The target is the bacterial ATP-dependent Clp protease adapter protein ClpS.

Target sequence: MDRKKTPYMAKPLADDETREKDRLAPLYWVVMHNDPVTTMDFVVNIIMKVFSIDYNDAVDIMYNIHNDGLEYITLMPLERAEMKVEQVHLAARRLNYPLTCTIEPEQA

Starting nanobody, numbered sequentially along the chain: EVQVVESGGGLVQPGGSLRLSCAASGFSFADNRYAVGWYRQAPGNQHERVAIIDRFGKTHYPDSVKGRFTISRDNAKNTGYLQMNSLKSEDTAVYYCATIELSARTGRTFYWGQGTQVTVSS

The predicted pose of the binder on its target:
């Protein structure tokens, strides 16, 4: 059941999900995608600043994005993931970069 | 073939401690593409994540276990661990380890162990 494709560049529709269980506080992966325009330096810097990941790990993530087309960055609650993705998109779009993150549930 | 085997479960009194192990084979944690998670299920309940550690060592715990449980991983031994302190009767469950492959080709693939019983009883 593969609903991952809803790009979380768009807001989630809260009306459909009325069952927010305390014991099942869900977590989500933020996924960063490759593109042919965004520079390697920007990717490293945005990973460090937005996700608080140190330089060596951010470089490894950037390299994996380049080589594999995407990489899973880190796991967080949905509201935080939406905020972090918005931060990435706003920073990228100010420089006219198409850098894109998506959000996927902890479990597929 | 990928295999995941849990060990370390048992019977313990309230306030006691246990350390669970999750031995993985058929792949290497050194590939740095894996997260390790511990999940539990009590009879009649849905499973619950009790800890997850990513490839960078960053961890997540629900409030029900935060401060009492600690997840870790030893990439050289291909093994994940869950240290459980200050155990309560409500921690009684079958505990499952999952190793989680994170890959552009496969997405998120869970490899589950068989489970190990933890019983906290006075």

All structures and effects on binding described here are computed predictions, plausible but not measured.

## Trial 1

Calculations indicate that Asp54Leu, Arg55Ser and Phe56His, all in CDR2, are together roughly neutral toward complex formation. Leu54 gains packing against target Trp29 and Thr74, and His56 hydrogen-bonds to the backbone of target Ile73. Ser55, however, gives up arginine's bonds to target Glu71 and Tyr72. Gains and losses may cancel in the shifted pose, and the parent is kept.

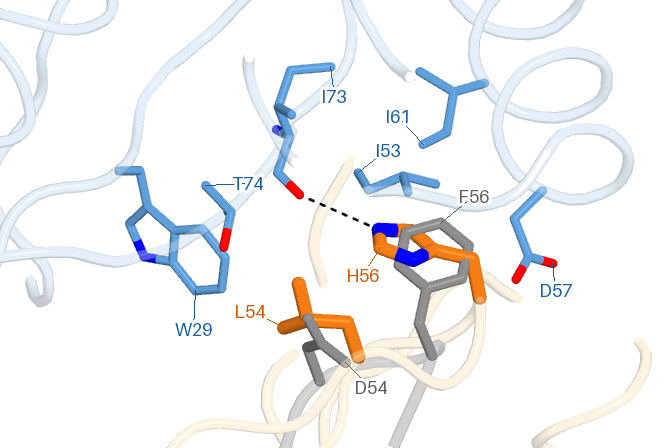
Phe56His and Asp54Leu near target Trp29, Asp57, Ile61 and Thr74, with old side chains gray, new ones orange and target residues blue. Here and below, any dashes link polar atoms that lie close in one sampled model; the text follows the consensus of the predictions, so the two can differ.

## Trial 2

Scoring of Arg108Val in CDR3 places its predicted binding above the parent's. Arginine has broad contacts, including a salt bridge to target Glu104, whereas valine packs only against target Tyr72. Lost contacts do not explain a gain, though a compact hydrophobic residue may suit this aromatic surface as the binder resettles. The edit is carried forward.

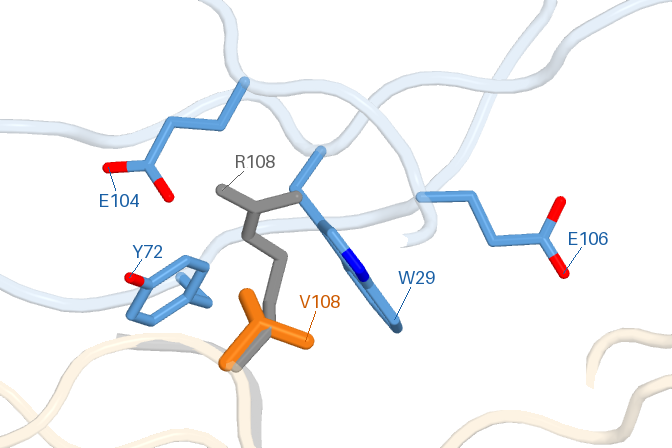
Arg108Val near target Trp29, Tyr72 and Glu104, with the old binder superposed on the new pose.

## Trial 3

With Asp31Glu in CDR1 and Val108Pro and Thr109Arg in CDR3, the binder is predicted to end up binding worse. Proline keeps valine's contact with target Tyr72, and binder positions 31 and 109 make no lasting contact before or after. The pose moves, but the contacts offer no clear cause. The edits are dropped.

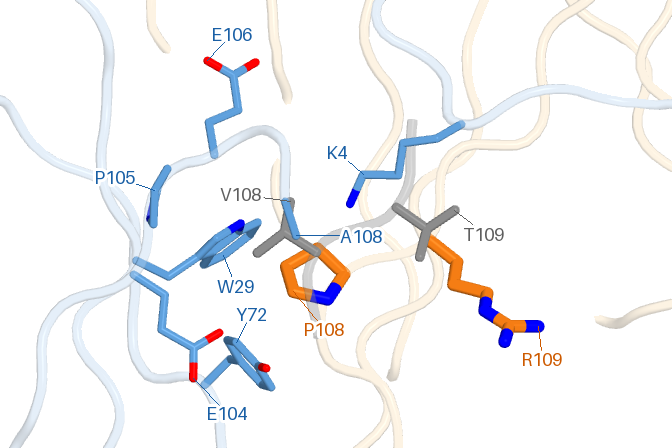
Val108Pro and Thr109Arg near target Trp29, Tyr72 and Glu104.

## Trial 4

Binding is modelled for Lys58Arg in CDR2 with Thr109Phe in CDR3, and the pair helps. Lys58 sits near the like-charged target Arg80, whereas Arg58, in a shifted pose, hydrogen-bonds to the backbone of target Phe51 and Ser52. Its guanidinium group, a versatile donor, is the likelier source of the gain, since binder residue 109 still has no stable partner. Both edits are kept.

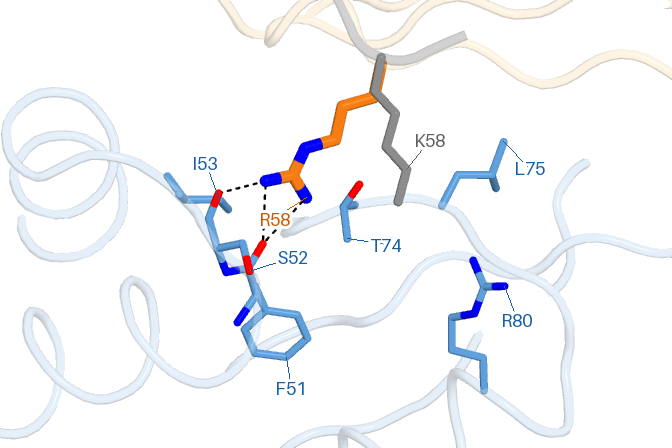
Lys58Arg near target Phe51, Ser52 and Arg80.

## Trial 5

Against the target, Asn32Arg in CDR1 makes for an essentially unchanged binder in the prediction. Asparagine only grazes target Asp57, while arginine forms a salt bridge with it. The cost of desolvating and ordering the long side chain may offset the attraction. The parent stands.

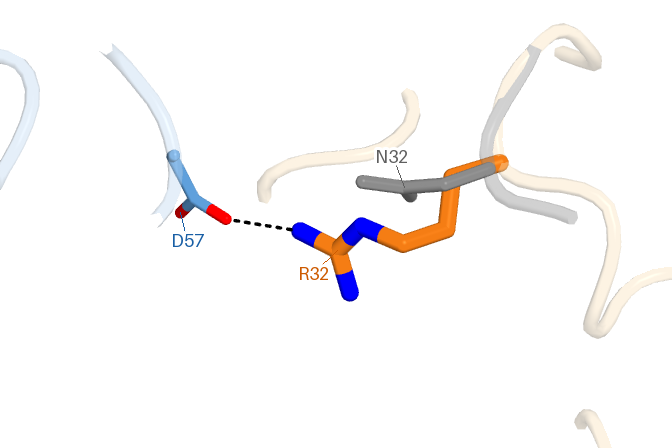
Asn32Arg beside target Asp57.

## Trial 6

Compared with the parent, His60Gln in CDR2 with Val108Ala and Phe109Ile in CDR3 gives far weaker predicted binding. Gln60 keeps the hydrogen bond to the backbone of target Leu75 but loses histidine's packing on that residue. Ala108 scarcely reaches target Trp29 and Tyr72, both of which valine covers in the parent, and binder Ala35 also loses Trp29. Binder residue 109 remains unengaged. Thinner packing at two sites probably explains the result, and the edits are dropped.

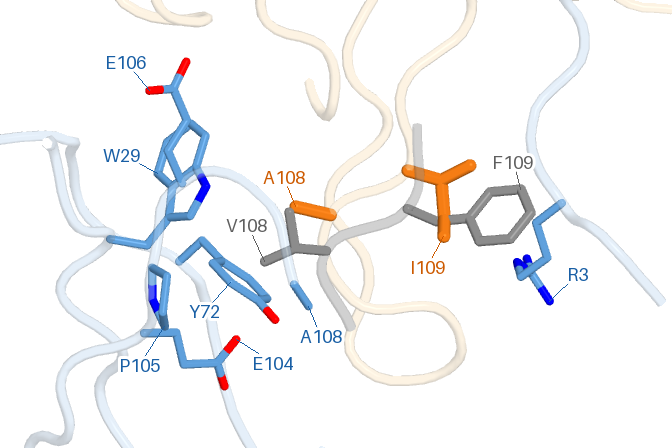
Val108Ala and Phe109Ile near target Trp29, Tyr72 and Glu106.

## Trial 7

Calculations indicate that the CDR3 reversion Phe109Thr is about neutral toward complex formation. Neither residue holds a target contact. Elsewhere, binder Trp112 gains target Tyr8 while binder Val108 loses target Trp29. The result points to Lys58Arg as the useful edit in trial 4. The parent retains Phe109.

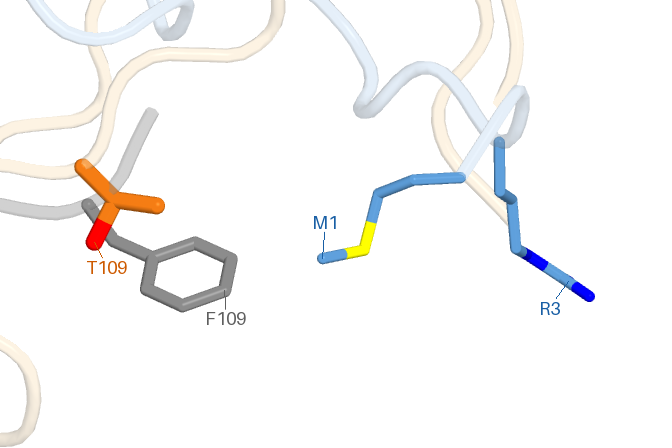
Phe109Thr with target Met1 and Arg3.

## Trial 8

Scoring of Phe56Met in CDR2 with Val108Tyr and Phe110Asn in CDR3 puts predicted binding far below the parent's. In the parent, Phe56 rests on target Ile53, Asp57 and Ile61, Val108 on target Trp29 and Tyr72, and Phe110 on target Glu106 and Gln107. The variant alters all three patches and cannot be placed reliably, so no single edit can be blamed. None is kept.

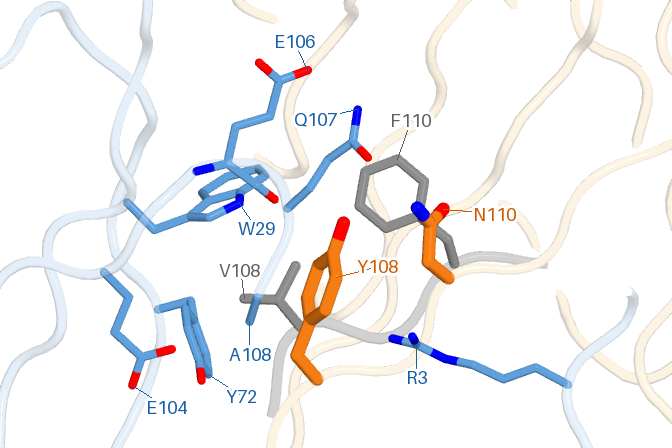
Val108Tyr and Phe110Asn superposed on the parent's pose, near target Trp29, Tyr72, Glu106 and Gln107.

## Trial 9

As for Gly107Tyr and Val108Trp in CDR3, the binder is expected to end up binding far worse. The parent's Gly107 brushes target Tyr72, next to the contacts of Val108. Two large rings may crowd this site, or the loop may need glycine's flexibility, but the variant's pose is too uncertain to tell. The parent stays.

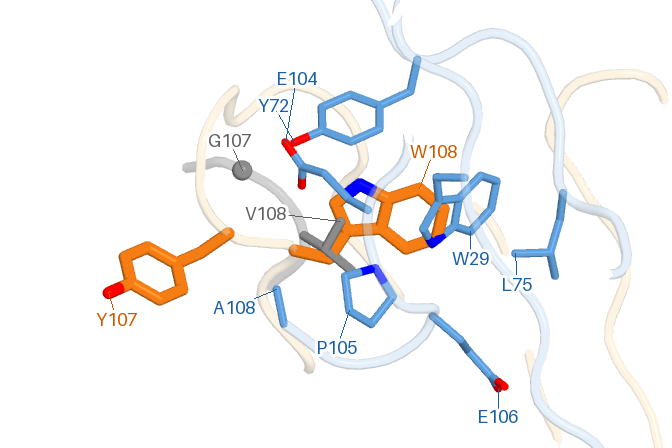
Val108Trp and Gly107Tyr superposed on the parent's pose, near target Trp29 and Tyr72.

## Trial 10

Binding is computed for Arg33Asn in CDR1 with Thr106Ser and Phe109Thr in CDR3, and the combination helps. Arg33 engages target Asn64 and Asp68, whereas Asn33 hydrogen-bonds to target Glu71 and the backbone of Tyr72. The pose shifts, and binder Arg55 loses its own bond to that backbone. A short amide plausibly suits this target strand, and binder residues 106 and 109 lack stable contacts throughout, although Arg33Asn is not tested alone. All three edits are carried forward.

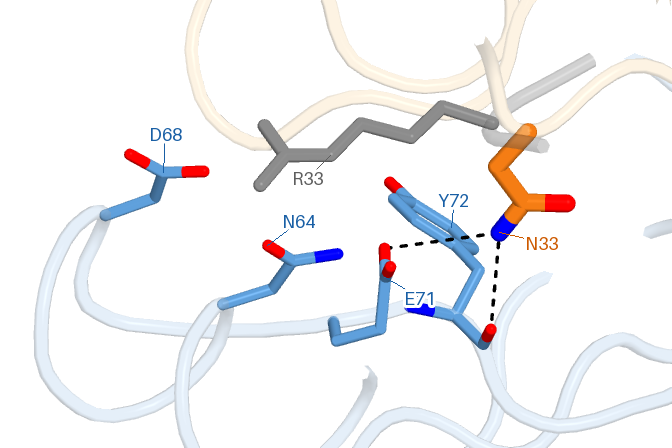
Arg33Asn near target Asn64, Asp68, Glu71 and Tyr72.

## Trial 11

Phe56Tyr in CDR2 and Phe110Lys in CDR3 make for a far worse predicted binder. The pose changes, and neither new residue keeps a stable contact, so packing is lost both around target Ile61 and at target Glu106 and Gln107. The added hydroxyl may be hard to bury, and lysine lacks a flat packing face. Both edits are discarded.

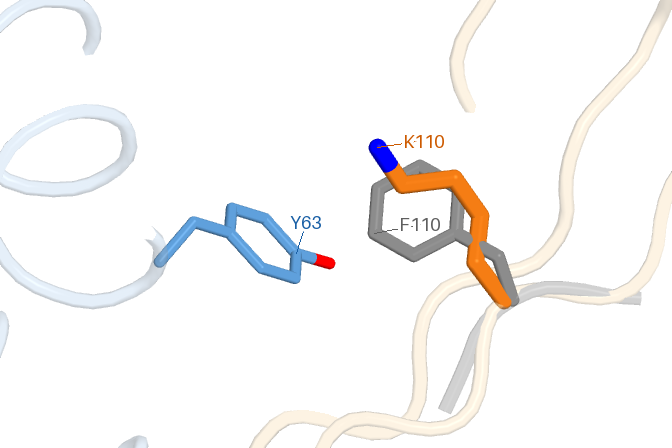
Phe110Lys near target Tyr63, with the old binder superposed on the new pose.

## Trial 12

Relative to the parent, Phe56Leu alone gives far weaker computed binding, and no trustworthy pose emerges. Because leucine is also hydrophobic, the patch formed by target Ile53, Asp57 and Ile61 appears to need the size and shape of this CDR2 ring. Phe56 stays.

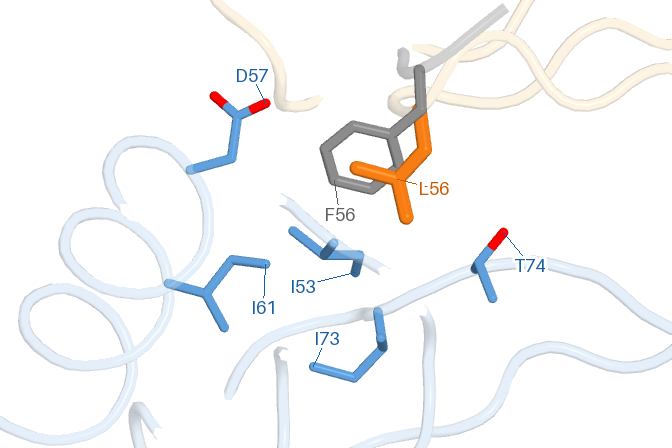
Phe56Leu superposed on the parent's pose, near target Ile53, Asp57 and Ile61.

## Trial 13

Calculations indicate that Phe110Asn and Tyr111Gln in CDR3 disfavor complex formation. Asn110 keeps contact with target Gln107 but not Glu106, and binder residue 111 has no steady partner in either form. Binder Tyr39 and Val108 pick up target Gln107, while Val108 loses target Trp29. The new contacts apparently fail to replace the lost packing, and the parent is kept.

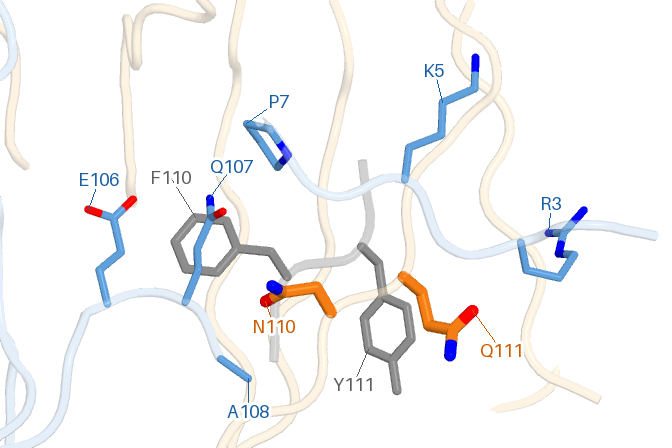
Phe110Asn and Tyr111Gln near target Glu106 and Gln107.

## Trial 14

Scoring of Asn33Ile in CDR1 places modelled binding far below the parent's. Isoleucine cannot make the amide's hydrogen bonds to target Glu71 and Tyr72 and finds no other partner. In the altered pose, binder Tyr34 and Arg55 take up those bonds, but Val108 loses target Trp29. This suggests that Asn33 helps set the binder's position, and it is retained.

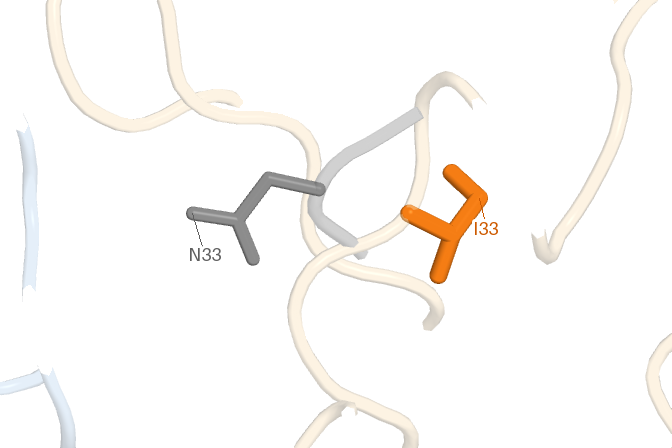
Asn33Ile, with the old binder superposed on the new pose and no target residue near enough to draw.

## Trial 15

With Asn33Lys, His60Val and Ala104Asn, one in each CDR, the binder is predicted to end up binding far worse. Lys33 trades the strand hydrogen bonds for a salt bridge to target Asp68. Val60 only skims target Leu27 and Leu75 and lacks histidine's backbone bond. Asn104 adds a bond to the backbone of target Asp68, but as the pose moves, binder Ala35, Asp54 and Phe56 each lose a contact. These scattered losses probably dominate, and nothing is carried forward.

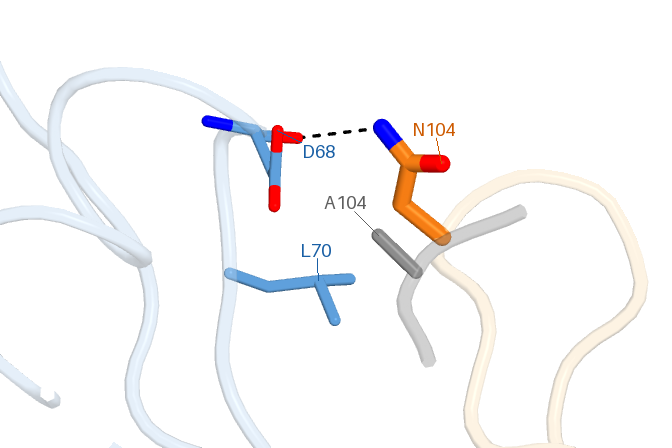
Ala104Asn beside target Asp68 and Leu70.

## Trial 16

Binding is modelled for Ile52Leu in CDR2 with Leu102Ile and Val108Ile in CDR3, and the set hurts it greatly. The parent's Ile52 lies against target Leu75, while Leu102 and Val108 share target Trp29 and Tyr72. The variant has no dependable pose. Since every edit preserves hydrophobicity, shape likely matters at one or more of these positions. The parent stands.

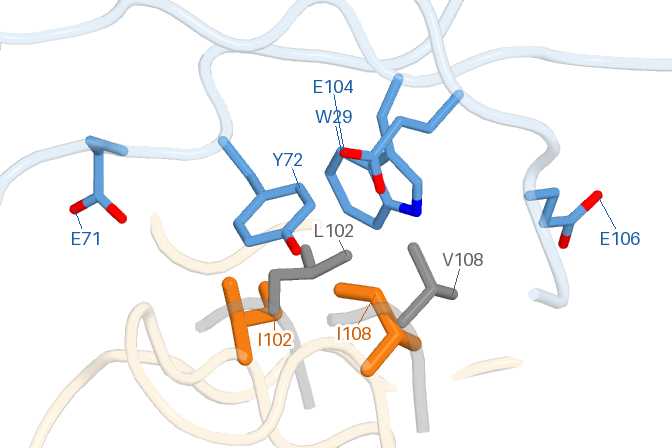
Val108Ile and Leu102Ile near target Trp29 and Tyr72.

## Trial 17

Ile52Trp in CDR2 and Leu102Val in CDR3 make for a far worse binder by prediction. Tryptophan may be too bulky against target Leu75, and valine too short to reach target Trp29 and Tyr72, but no reliable pose is available to check either idea. Neither edit is kept.

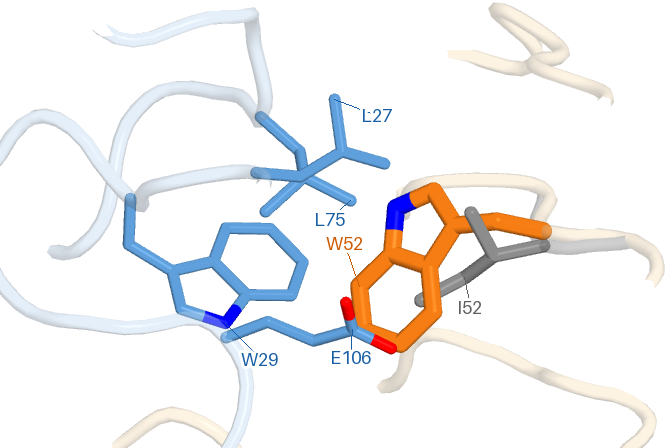
Ile52Trp superposed on the parent's pose, near target Leu27, Trp29 and Leu75.

## Trial 18

Versus the parent, Asn33Arg in CDR1 with Val108Pro in CDR3 gives far weaker predicted binding. The pose shifts, and Arg33 returns to target Asn64 and Asp68, abandoning Glu71 and Tyr72. Proline still packs against target Trp29 and Tyr72. The lost hydrogen bonds are a likely cause, though proline, also present in trial 3, may contribute. Both edits are dropped.

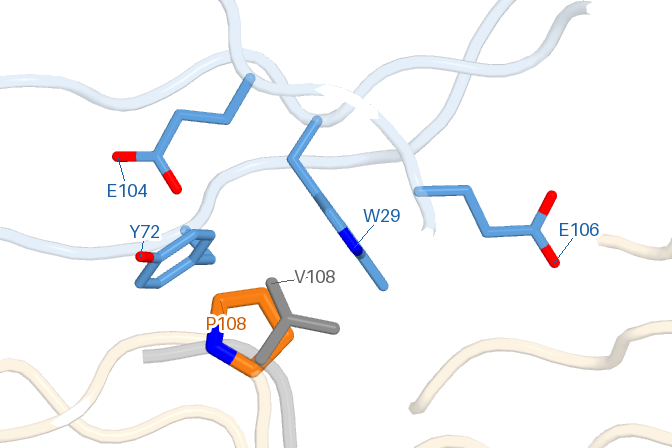
Val108Pro near target Trp29 and Tyr72.

## Final design

The best design comes from trial 10 and differs from the start by Arg33Asn, Lys58Arg, Thr106Ser and Arg108Val. It is predicted to bind far better than the start, with a confidently modelled interface.

Final sequence: EVQVVESGGGLVQPGGSLRLSCAASGFSFADNNYAVGWYRQAPGNQHERVAIIDRFGRTHYPDSVKGRFTISRDNAKNTGYLQMNSLKSEDTAVYYCATIELSARSGVTFYWGQGTQVTVSS

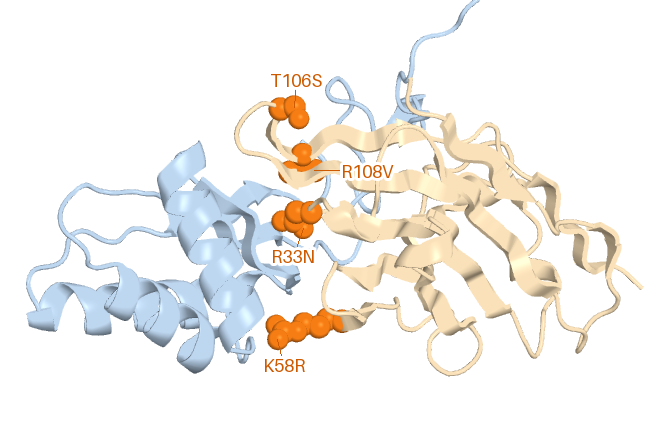
The final complex, with the target pale blue, the binder pale orange and side chains that differ from the start as orange spheres.

The predictions favor closely fitted nonpolar packing. Binder Phe56 covers target Ile53, Asp57 and Ile61, where leucine is no substitute. Binder Leu102 and Val108 supply aliphatic side chains for target Trp29 and Tyr72, with valine preferred to arginine at 108. Binder Ile52 and the His60 ring meet target Leu75, and the Phe110 ring lies on target Glu106 and Gln107. Evidence for binder positions 52, 60, 102 and 110 comes only from combined edits.

They also favor polar side chains that reach the target backbone: a short amide at binder position 33 for target Tyr72, and arginine at 58 for target Phe51 and Ser52. An added salt bridge at binder position 32 or a ring at 109 brings no evident benefit. The changes to avoid, as modelled, are replacing Asn33 or Phe56, and combinations that remove the rings at 60 or 110 or alter the size or branching of Ile52, Leu102 and Val108.